# Replacements at the interface of an antibody Fv with thioredoxin

The binder covers a patch of Eubacteriales thioredoxin made up of the exposed tryptophan and proline of its redox-active motif, a neighboring loop bearing phenylalanine and serine, an acidic helix on one side and a strand on the other. All structures and binding effects described here come from computation, and none has been measured.

Target sequence: MISVITGETFENEVIKSKEPVLVDFFATWCGPCKMVGPVLEKLSDDYSGKVKFTKLDIDKAEQLAIKHNVFSVPSMLIFKNGEEVGRIVGALPPTEISKKIDELI

Starting Fv: VH: EVQLVESGGGLVQPGGSLRLSCAASGFTDDSYLMHWVRQAPGKGLEWVAGIIMDSGKTYYADSVKGRFTISADTSKNTAYLQMNSLRAEDTAVYYCARPDDDDDWGLAYWGQGTLVTVSS VL: DIQMTQSPSSLSASVGDRVTITCRASQDNENNLAWYQQKPGKAPKLLISWINKLQSGVPSRFSGSGSGTDFTLTISSLQPEDFATYYCQQEQLVIRTFGQGTKVEIK

Predicted structure:
């Protein structure tokens, strides 16, 4: 299950989270984002209790996207203990996304 | 297959105004980007403006901010470029362009272009 | 603002030559770079998106590479229809920035 977050909830949901957090920075106009969304929904079940999956619409949180140097969508940023530990930029198959998550957590 | 057709180009004096249209057909997606890209005679490509067609959110190159306005009529699948306070350096072929519906990392579709000439 | 610098600005080559065009971005944009071909009197044609993703219908003699701020378009064996001007383009979300172009001419 993927939580929708905003610029107002990012600190509490991502930075202050005790578990690792994946944040899918997306846009509604982004074709690859539409393909990745369902993949992440399925993966969130596989990582229940291990990684919190969230998504953030960059057009509703532009300053946050700028702060985190999000220049392309989709960008899946992975946070651990309030710090970005890595990111996946672009659309990848589920197995490649899982592999990257496992490497970073 | 998508098609983009520009119109509205012509000859205009400095300080004048002109409105370009980009009519789109074959699109199936609800939210997409539309861009205007211009090319001065003998020069390279210059991105001018972009719009998110469903929300109407707009973006401009610094060279045109305050003078040009991009807009959209989603019921007609048409984007517009209102060009005010035109200068000689705005003389160019103006293209509308957009990404493919599954790859927004490049501009896959382009119109044929419409010529704008700003001259006394 | 991102600046894109292409090299060379023009080159002369013969059919069958290997042609290499470079593009340098002023900022690292996480490998989001496209290449276009434009023939006189025609609209640009997207060849490659995302550094190396060849577009449908583009011949396999075209390839892209690079990372960070330095990117390359290669034509492995130049064909008569490849004499054109080539542009790189980087995006920062909605905003697009083009290089100044590289004209490939017949020798």

Heavy- and light-chain residues carry the prefixes H: and L:, target residues carry none, and numbering is sequential along each chain. Each step modifies the baseline, the best design up to that point, and is compared with it.

## Loops facing Pro32, Glu62 and Ser72

Step 1 combines L:Trp50Tyr and L:Leu93Pro. The tryptophan rests against Ser72 and Val89, while the leucine touches Ile58, Phe71 and Ser72 and shares a backbone hydrogen bond with Phe71. The pair comes out far behind in the prediction, with no reliable binding pose. Proline lacks an amide hydrogen and may disrupt the backbone pairing, although the smaller ring at L:50 could also contribute.

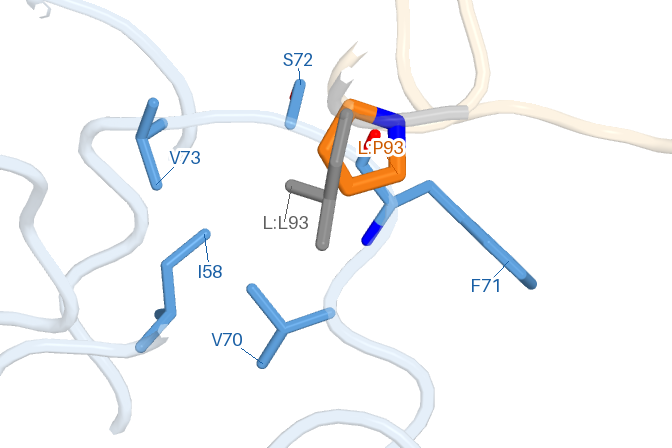
L:Leu93Pro near Ile58, Phe71 and Ser72, with the old side chain gray, the new one orange and target residues blue. The close-ups each come from a single predicted structure, whose polar contacts are dashed; only those that persist from model to model count as bonds in the text.

Step 2 introduces H:Trp105Phe and L:Asn32Arg. H:Trp105 contacts Pro32 and Gly90 and hydrogen-bonds to the Val73 backbone, and L:Asn32 hydrogen-bonds to Ser72. The change is computed to be strongly unfavorable, and the complex cannot be placed with confidence. Phenylalanine has no ring NH to donate, and arginine may be too long for the space beside Ser72.

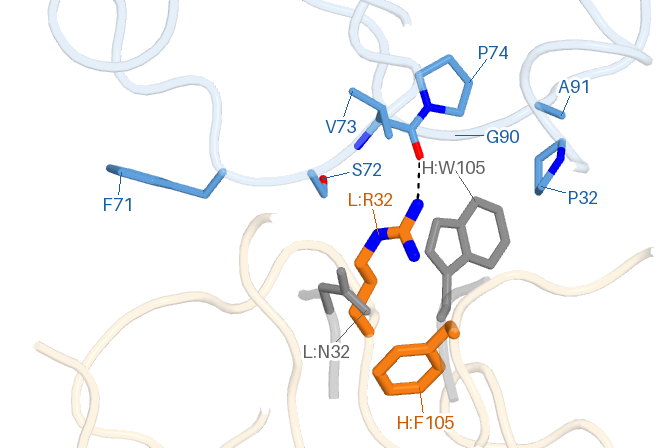
H:Trp105Phe and L:Asn32Arg with Pro32, Ser72, Val73 and Gly90.

In step 3, H:Tyr59Gln replaces a hydrogen-bond partner of Glu62, and H:Asp103Arg reverses a charge that only grazes Pro32. Together they are predicted to be severely damaging. No dependable pose emerges, so the effects of shorter reach and reversed charge cannot be separated.

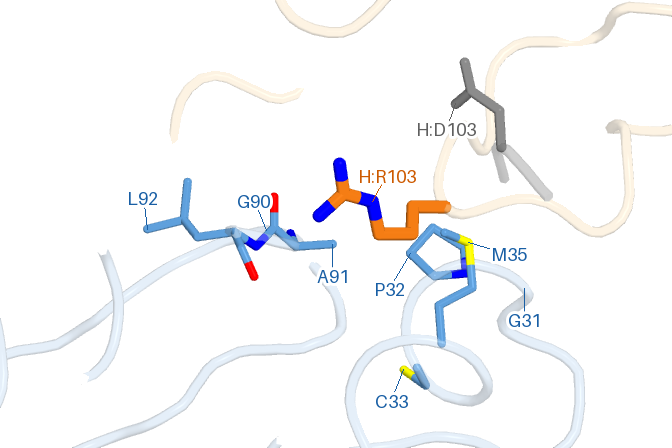
H:Asp103Arg, superposed on the baseline pose, near Gly31, Pro32 and Met35.

## CDR-H3 and CDR-L3

Step 4 pairs H:Asp104Asn, at a residue touching Cys30, with L:Leu93Tyr, at the leucine beside Ile58, Phe71 and Ser72. This design comes out ahead in the prediction and becomes the baseline. H:Asn104 contacts Trp29, Cys30 and Pro32. L:Tyr93 keeps Ile58 and the backbone bond to Phe71, reaches Trp29 and hydrogen-bonds to Asp59, while L:Glu30 loses its packing against Arg87. Both the removal of a charge from a largely nonpolar patch and the new hydrogen bond plausibly help.

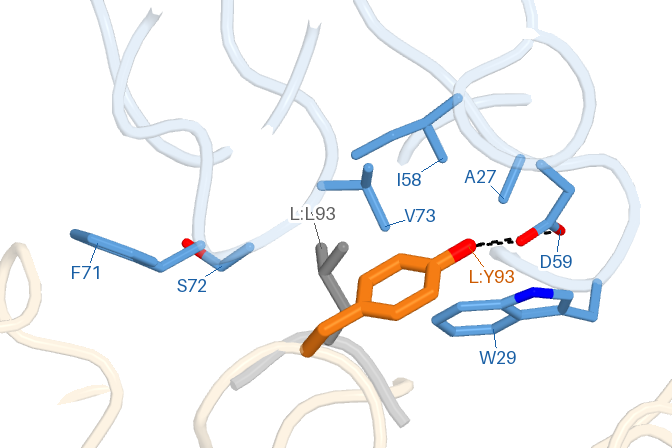
L:Leu93Tyr among Trp29, Ile58, Asp59 and Phe71.

Step 5 makes the single replacement H:Asn104Ser, shortening the side chain that meets Trp29, Cys30 and Pro32. It is computed to be favorable and is carried forward. Serine touches only Trp29, so the contacts do not explain the gain.

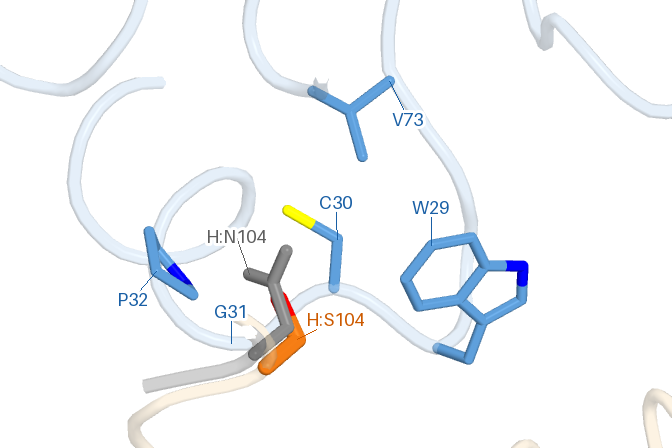
H:Asn104Ser beside Trp29, Cys30 and Pro32.

L:Gln92Asn, in step 6, trims an amide side chain lying against Phe71. It is predicted to be tolerated, with essentially no change, and the baseline keeps glutamine. Asparagine still reaches Phe71, which suggests that either length serves.

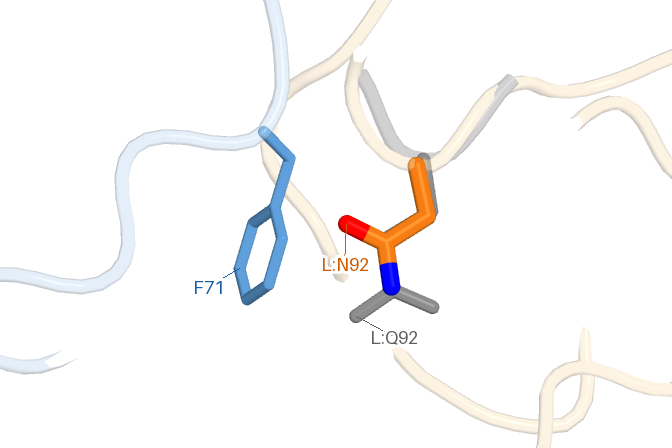
L:Gln92Asn next to Phe71.

## CDR-H1, CDR-H3 and CDR-L2

Step 7 joins H:Ser31Gly to H:Asp101Asn. The serine hydrogen-bonds to Thr28 and touches Trp29, whereas the aspartate just brushes Gly31. The variant falls far behind in the prediction and has no trustworthy pose. Glycine removes the hydroxyl and may loosen the loop, but the lost charge at H:101 could matter too.

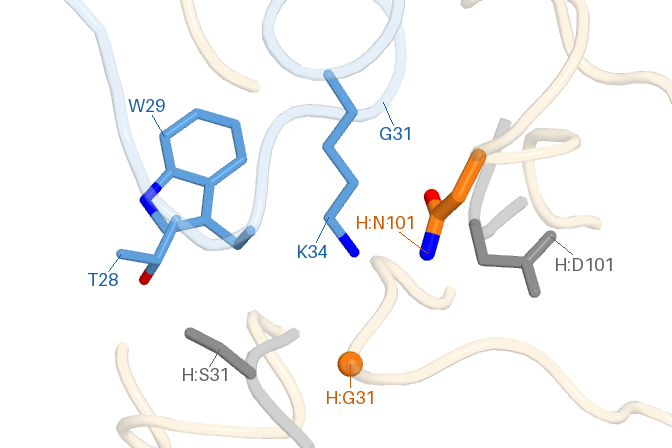
H:Ser31Gly and H:Asp101Asn near Thr28, Trp29, Gly31 and Lys34.

Step 8 combines H:Met34Leu, at a position with no persistent target contact, and H:Ser104Asn, at the serine touching Trp29. The combination is computed to be unfavorable. Asparagine regains Cys30 and Pro32, the leucine also lacks steady contact, and L:Trp50 loses Ser72. Since asparagine already trails serine in step 5, the leucine need not be the cause.

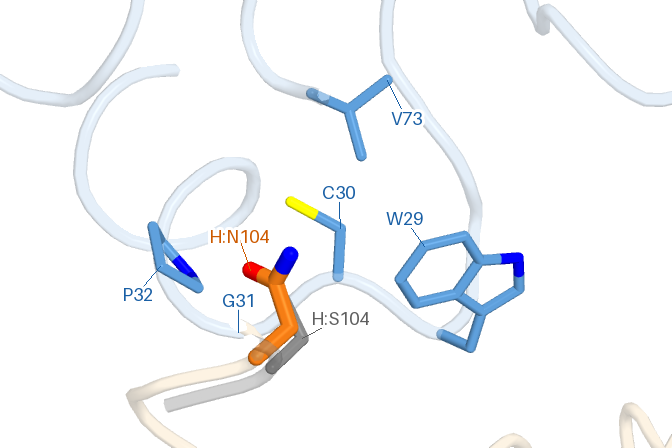
H:Ser104Asn with Trp29, Cys30 and Pro32.

In step 9, H:Ser104Asn again replaces the serine against Trp29, now alongside L:Ile51Ala, at a residue with no lasting target contact. The pair is predicted to be advantageous, and both replacements enter the baseline. H:Asn104 again spans Trp29, Cys30 and Pro32. L:Asn29 gains a hydrogen bond to Ser72, L:Tyr93 gains packing against Phe71 and L:Val94 against Trp29, while the H:Trp105 contact with Gly90 and the L:Glu30 salt bridge to Arg87 disappear. Only L:Ala51 distinguishes this design from that of step 4, so the gain points to the alanine. It makes no steady contact itself and may let neighboring loops settle differently.

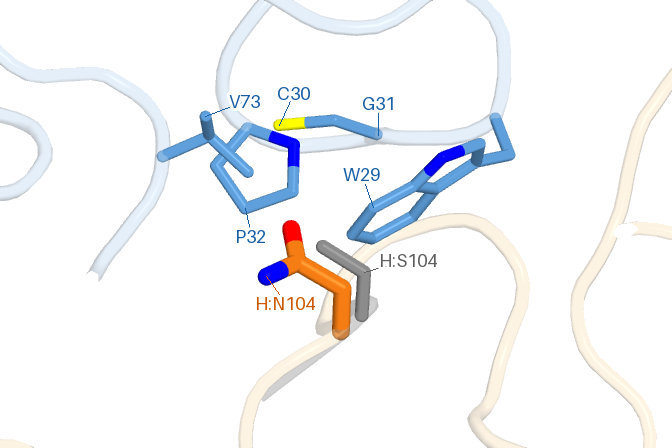
H:Ser104Asn alongside Trp29, Cys30, Pro32 and Val73.

## Around Trp29, Phe71 and Ser72

Step 10, L:Tyr93Phe, deletes the hydroxyl from a residue that contacts Trp29, Ile58, Phe71 and Val73 and hydrogen-bonds to Asp59. The effect is computed to be strongly unfavorable. Phenylalanine retains only Ile58 and the backbone bond to Phe71, and L:Trp50 loses Ser72. The bond to Asp59 probably holds the ring where it can pack against its other neighbors.

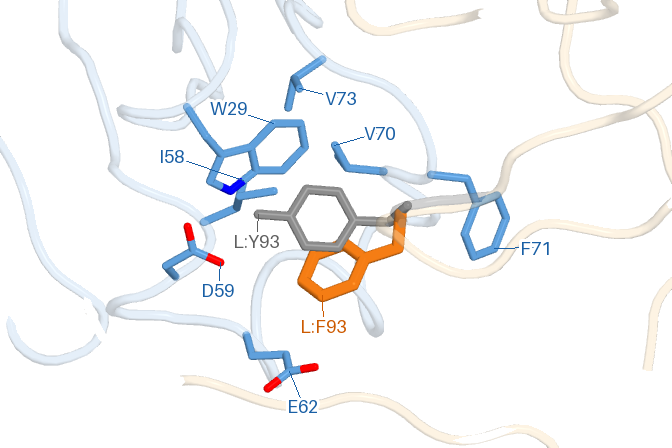
L:Tyr93Phe among Trp29, Ile58, Asp59, Phe71 and Val73.

Step 11 applies L:Tyr93Ser to the same tyrosine and H:Asn104Met to the asparagine against Trp29, Cys30 and Pro32. The prediction puts this variant far behind. Methionine loses Cys30, and serine keeps only the backbone bond to Phe71. H:Trp105 trades its hydrogen bond from Val73 to Ser72, and the bonds from H:Lys57 to Asp59 and L:Asn29 to Ser72 vanish. Serine's hydroxyl is presumably too close to the backbone to reach Asp59, though methionine may share the blame.

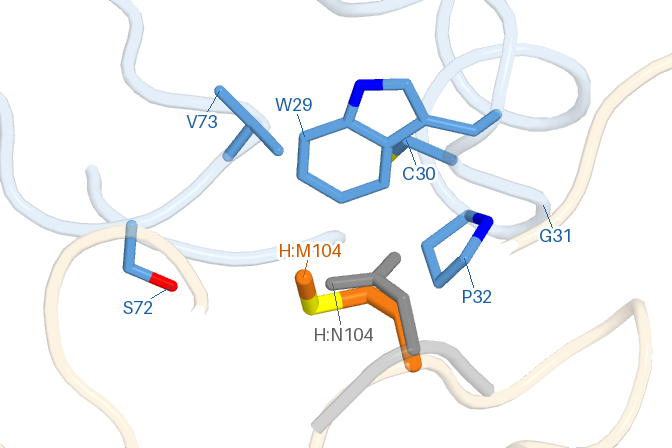
H:Asn104Met near Trp29, Cys30 and Pro32.

Step 12 brings together H:Ser31Arg and L:Gln92Leu, whose original residues touch Trp29 and Phe71, respectively. It is predicted to be highly damaging and yields no credible pose. Arginine may crowd Trp29, or L:92 may need a polar side chain.

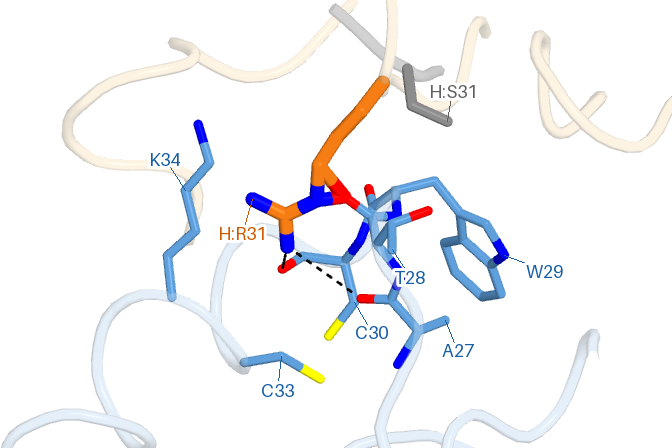
H:Ser31Arg beside Thr28, Trp29 and Lys34.

In step 13, H:Leu33Trp enlarges a residue against Trp29, and L:Trp50Phe shrinks the ring covering Ser72, Val89 and Gly90. The design comes out far behind in the prediction, its placement uncertain. Crowding at the first site and reduced coverage at the second are both plausible.

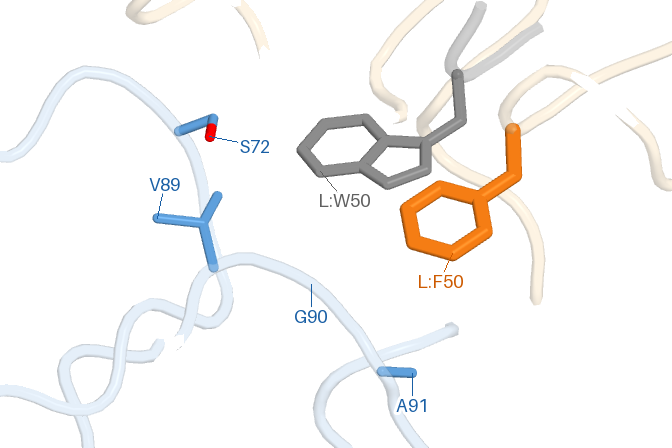
L:Trp50Phe over Ser72, Val89 and Gly90.

## From the acidic helix to the Val89 strand

Step 14 combines H:Lys57Arg and H:Trp105Ile. The lysine forms a salt bridge with Glu62 and a hydrogen bond to the Asp59 backbone, while the tryptophan contacts Pro32 and bonds to the Val73 backbone. The result is computed to be very unfavorable. Arginine keeps only the salt bridge, and isoleucine makes no stable contact. H:Asn104 takes over the bond to Val73 but loses Cys30, and L:Asn29 and L:Trp50 lose their Ser72 interactions. Preserving charge and hydrophobicity appears insufficient without the original shapes.

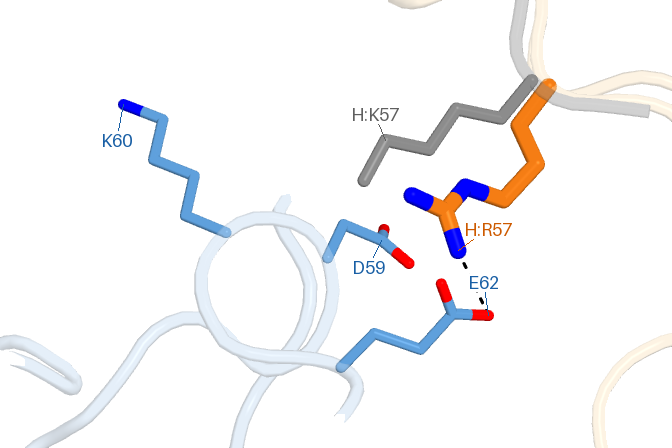
H:Lys57Arg facing Asp59 and Glu62.

Step 15 makes L:Gln92Tyr, next to Phe71, and L:Tyr93Asp, at the tyrosine bridging Trp29, Ile58 and Asp59. These replacements are predicted to be severely damaging, leaving the pose unresolved. Aspartate removes the ring and may be repelled by Asp59, while the added bulk at L:92 is not tested separately.

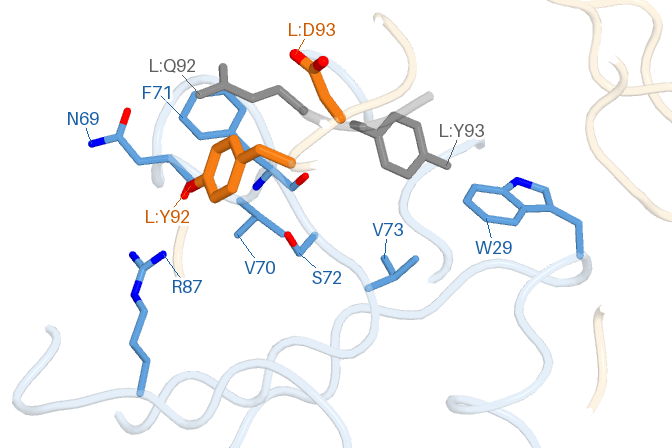
L:Gln92Tyr and L:Tyr93Asp, superposed on the baseline pose, near Trp29, Phe71 and Ser72.

Step 16 is L:Glu30Val alone, at a glutamate touching Val89. It lands far behind in the prediction. Valine keeps that contact and H:Trp105 regains Gly90, but L:Trp50 loses Ser72 and L:Tyr93 loses its packing against Phe71. The local contacts offer little explanation, as the baseline already lacks the Arg87 salt bridge. Longer-range attraction or loop shape may be involved.

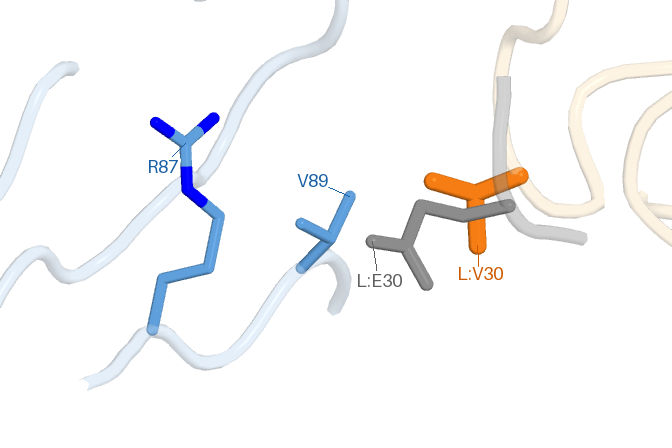
L:Glu30Val near Arg87 and Val89.

Step 17 pairs H:Trp105Asp, at the ring against Pro32 and Val73, with L:Tyr93Leu, at the partner of Trp29 and Asp59. The change is computed to be strongly unfavorable. Aspartate has no lasting target contact, and leucine resumes its original contacts, missing Trp29 and Asp59. The L:Glu30 salt bridge to Arg87 returns, but H:Asn104 loses Pro32 and L:Asn29 its bond to Ser72. Losing both aromatic side chains probably outweighs the recovered salt bridge.

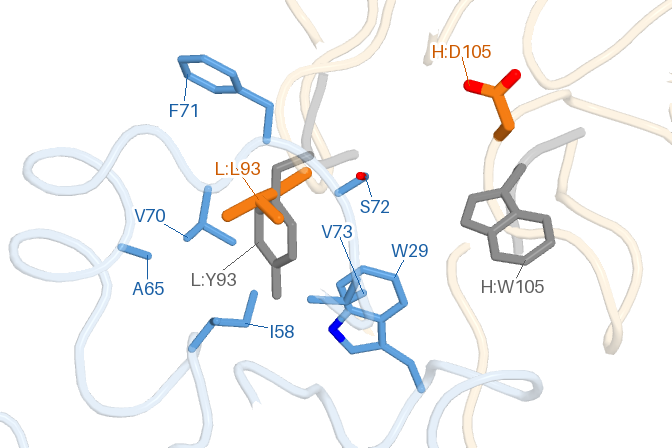
H:Trp105Asp and L:Tyr93Leu with Trp29, Ile58, Phe71 and Val73.

## The whole interface

The best design is that of step 9, carrying H:Asp104Asn, L:Ile51Ala and L:Leu93Tyr. It comes out far ahead of the starting Fv in the prediction, with a confidently modelled interface.

Final Fv: VH: EVQLVESGGGLVQPGGSLRLSCAASGFTDDSYLMHWVRQAPGKGLEWVAGIIMDSGKTYYADSVKGRFTISADTSKNTAYLQMNSLRAEDTAVYYCARPDDDDNWGLAYWGQGTLVTVSS VL: DIQMTQSPSSLSASVGDRVTITCRASQDNENNLAWYQQKPGKAPKLLISWANKLQSGVPSRFSGSGSGTDFTLTISSLQPEDFATYYCQQEQYVIRTFGQGTKVEIK

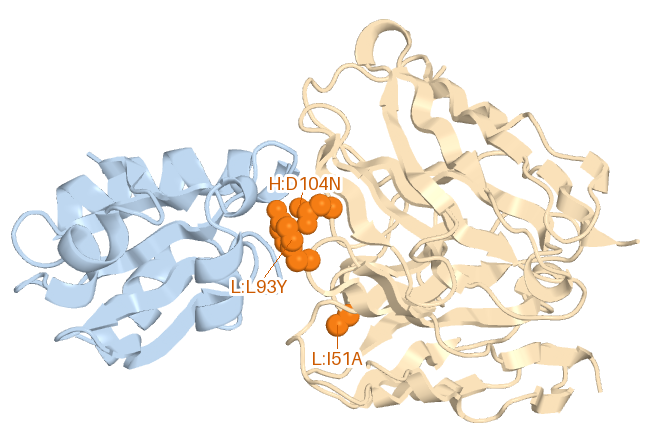
The final complex, with the target pale blue, the binder pale orange and side chains that differ from the start as orange spheres.

The predictions favor a binder that surrounds Trp29, here with H:Ser31, H:Leu33, H:Ile52 and L:Val94, and pairs its backbone with Phe71. The clearest preference is for tyrosine at L:93, whose ring packs among Trp29, Ile58, Phe71 and Val73 while its hydroxyl reaches Asp59. A small, neutral polar residue suits H:104, alanine is favored at L:51, and either amide serves at L:92. L:Asn29 and L:Asn32 supply hydrogen bonds to Ser72.

The predictions also favor keeping tryptophan at H:105 for Pro32 and the Val73 backbone, tryptophan at L:50 over Ser72 and Val89, and lysine at H:57 for Asp59 and Glu62, although these positions change only in paired replacements. The best-supported changes to avoid are removing the L:93 hydroxyl and replacing L:Glu30 with valine. Proline or aspartate at L:93 and bulky residues at H:31 or H:33 are suspect, on weaker evidence.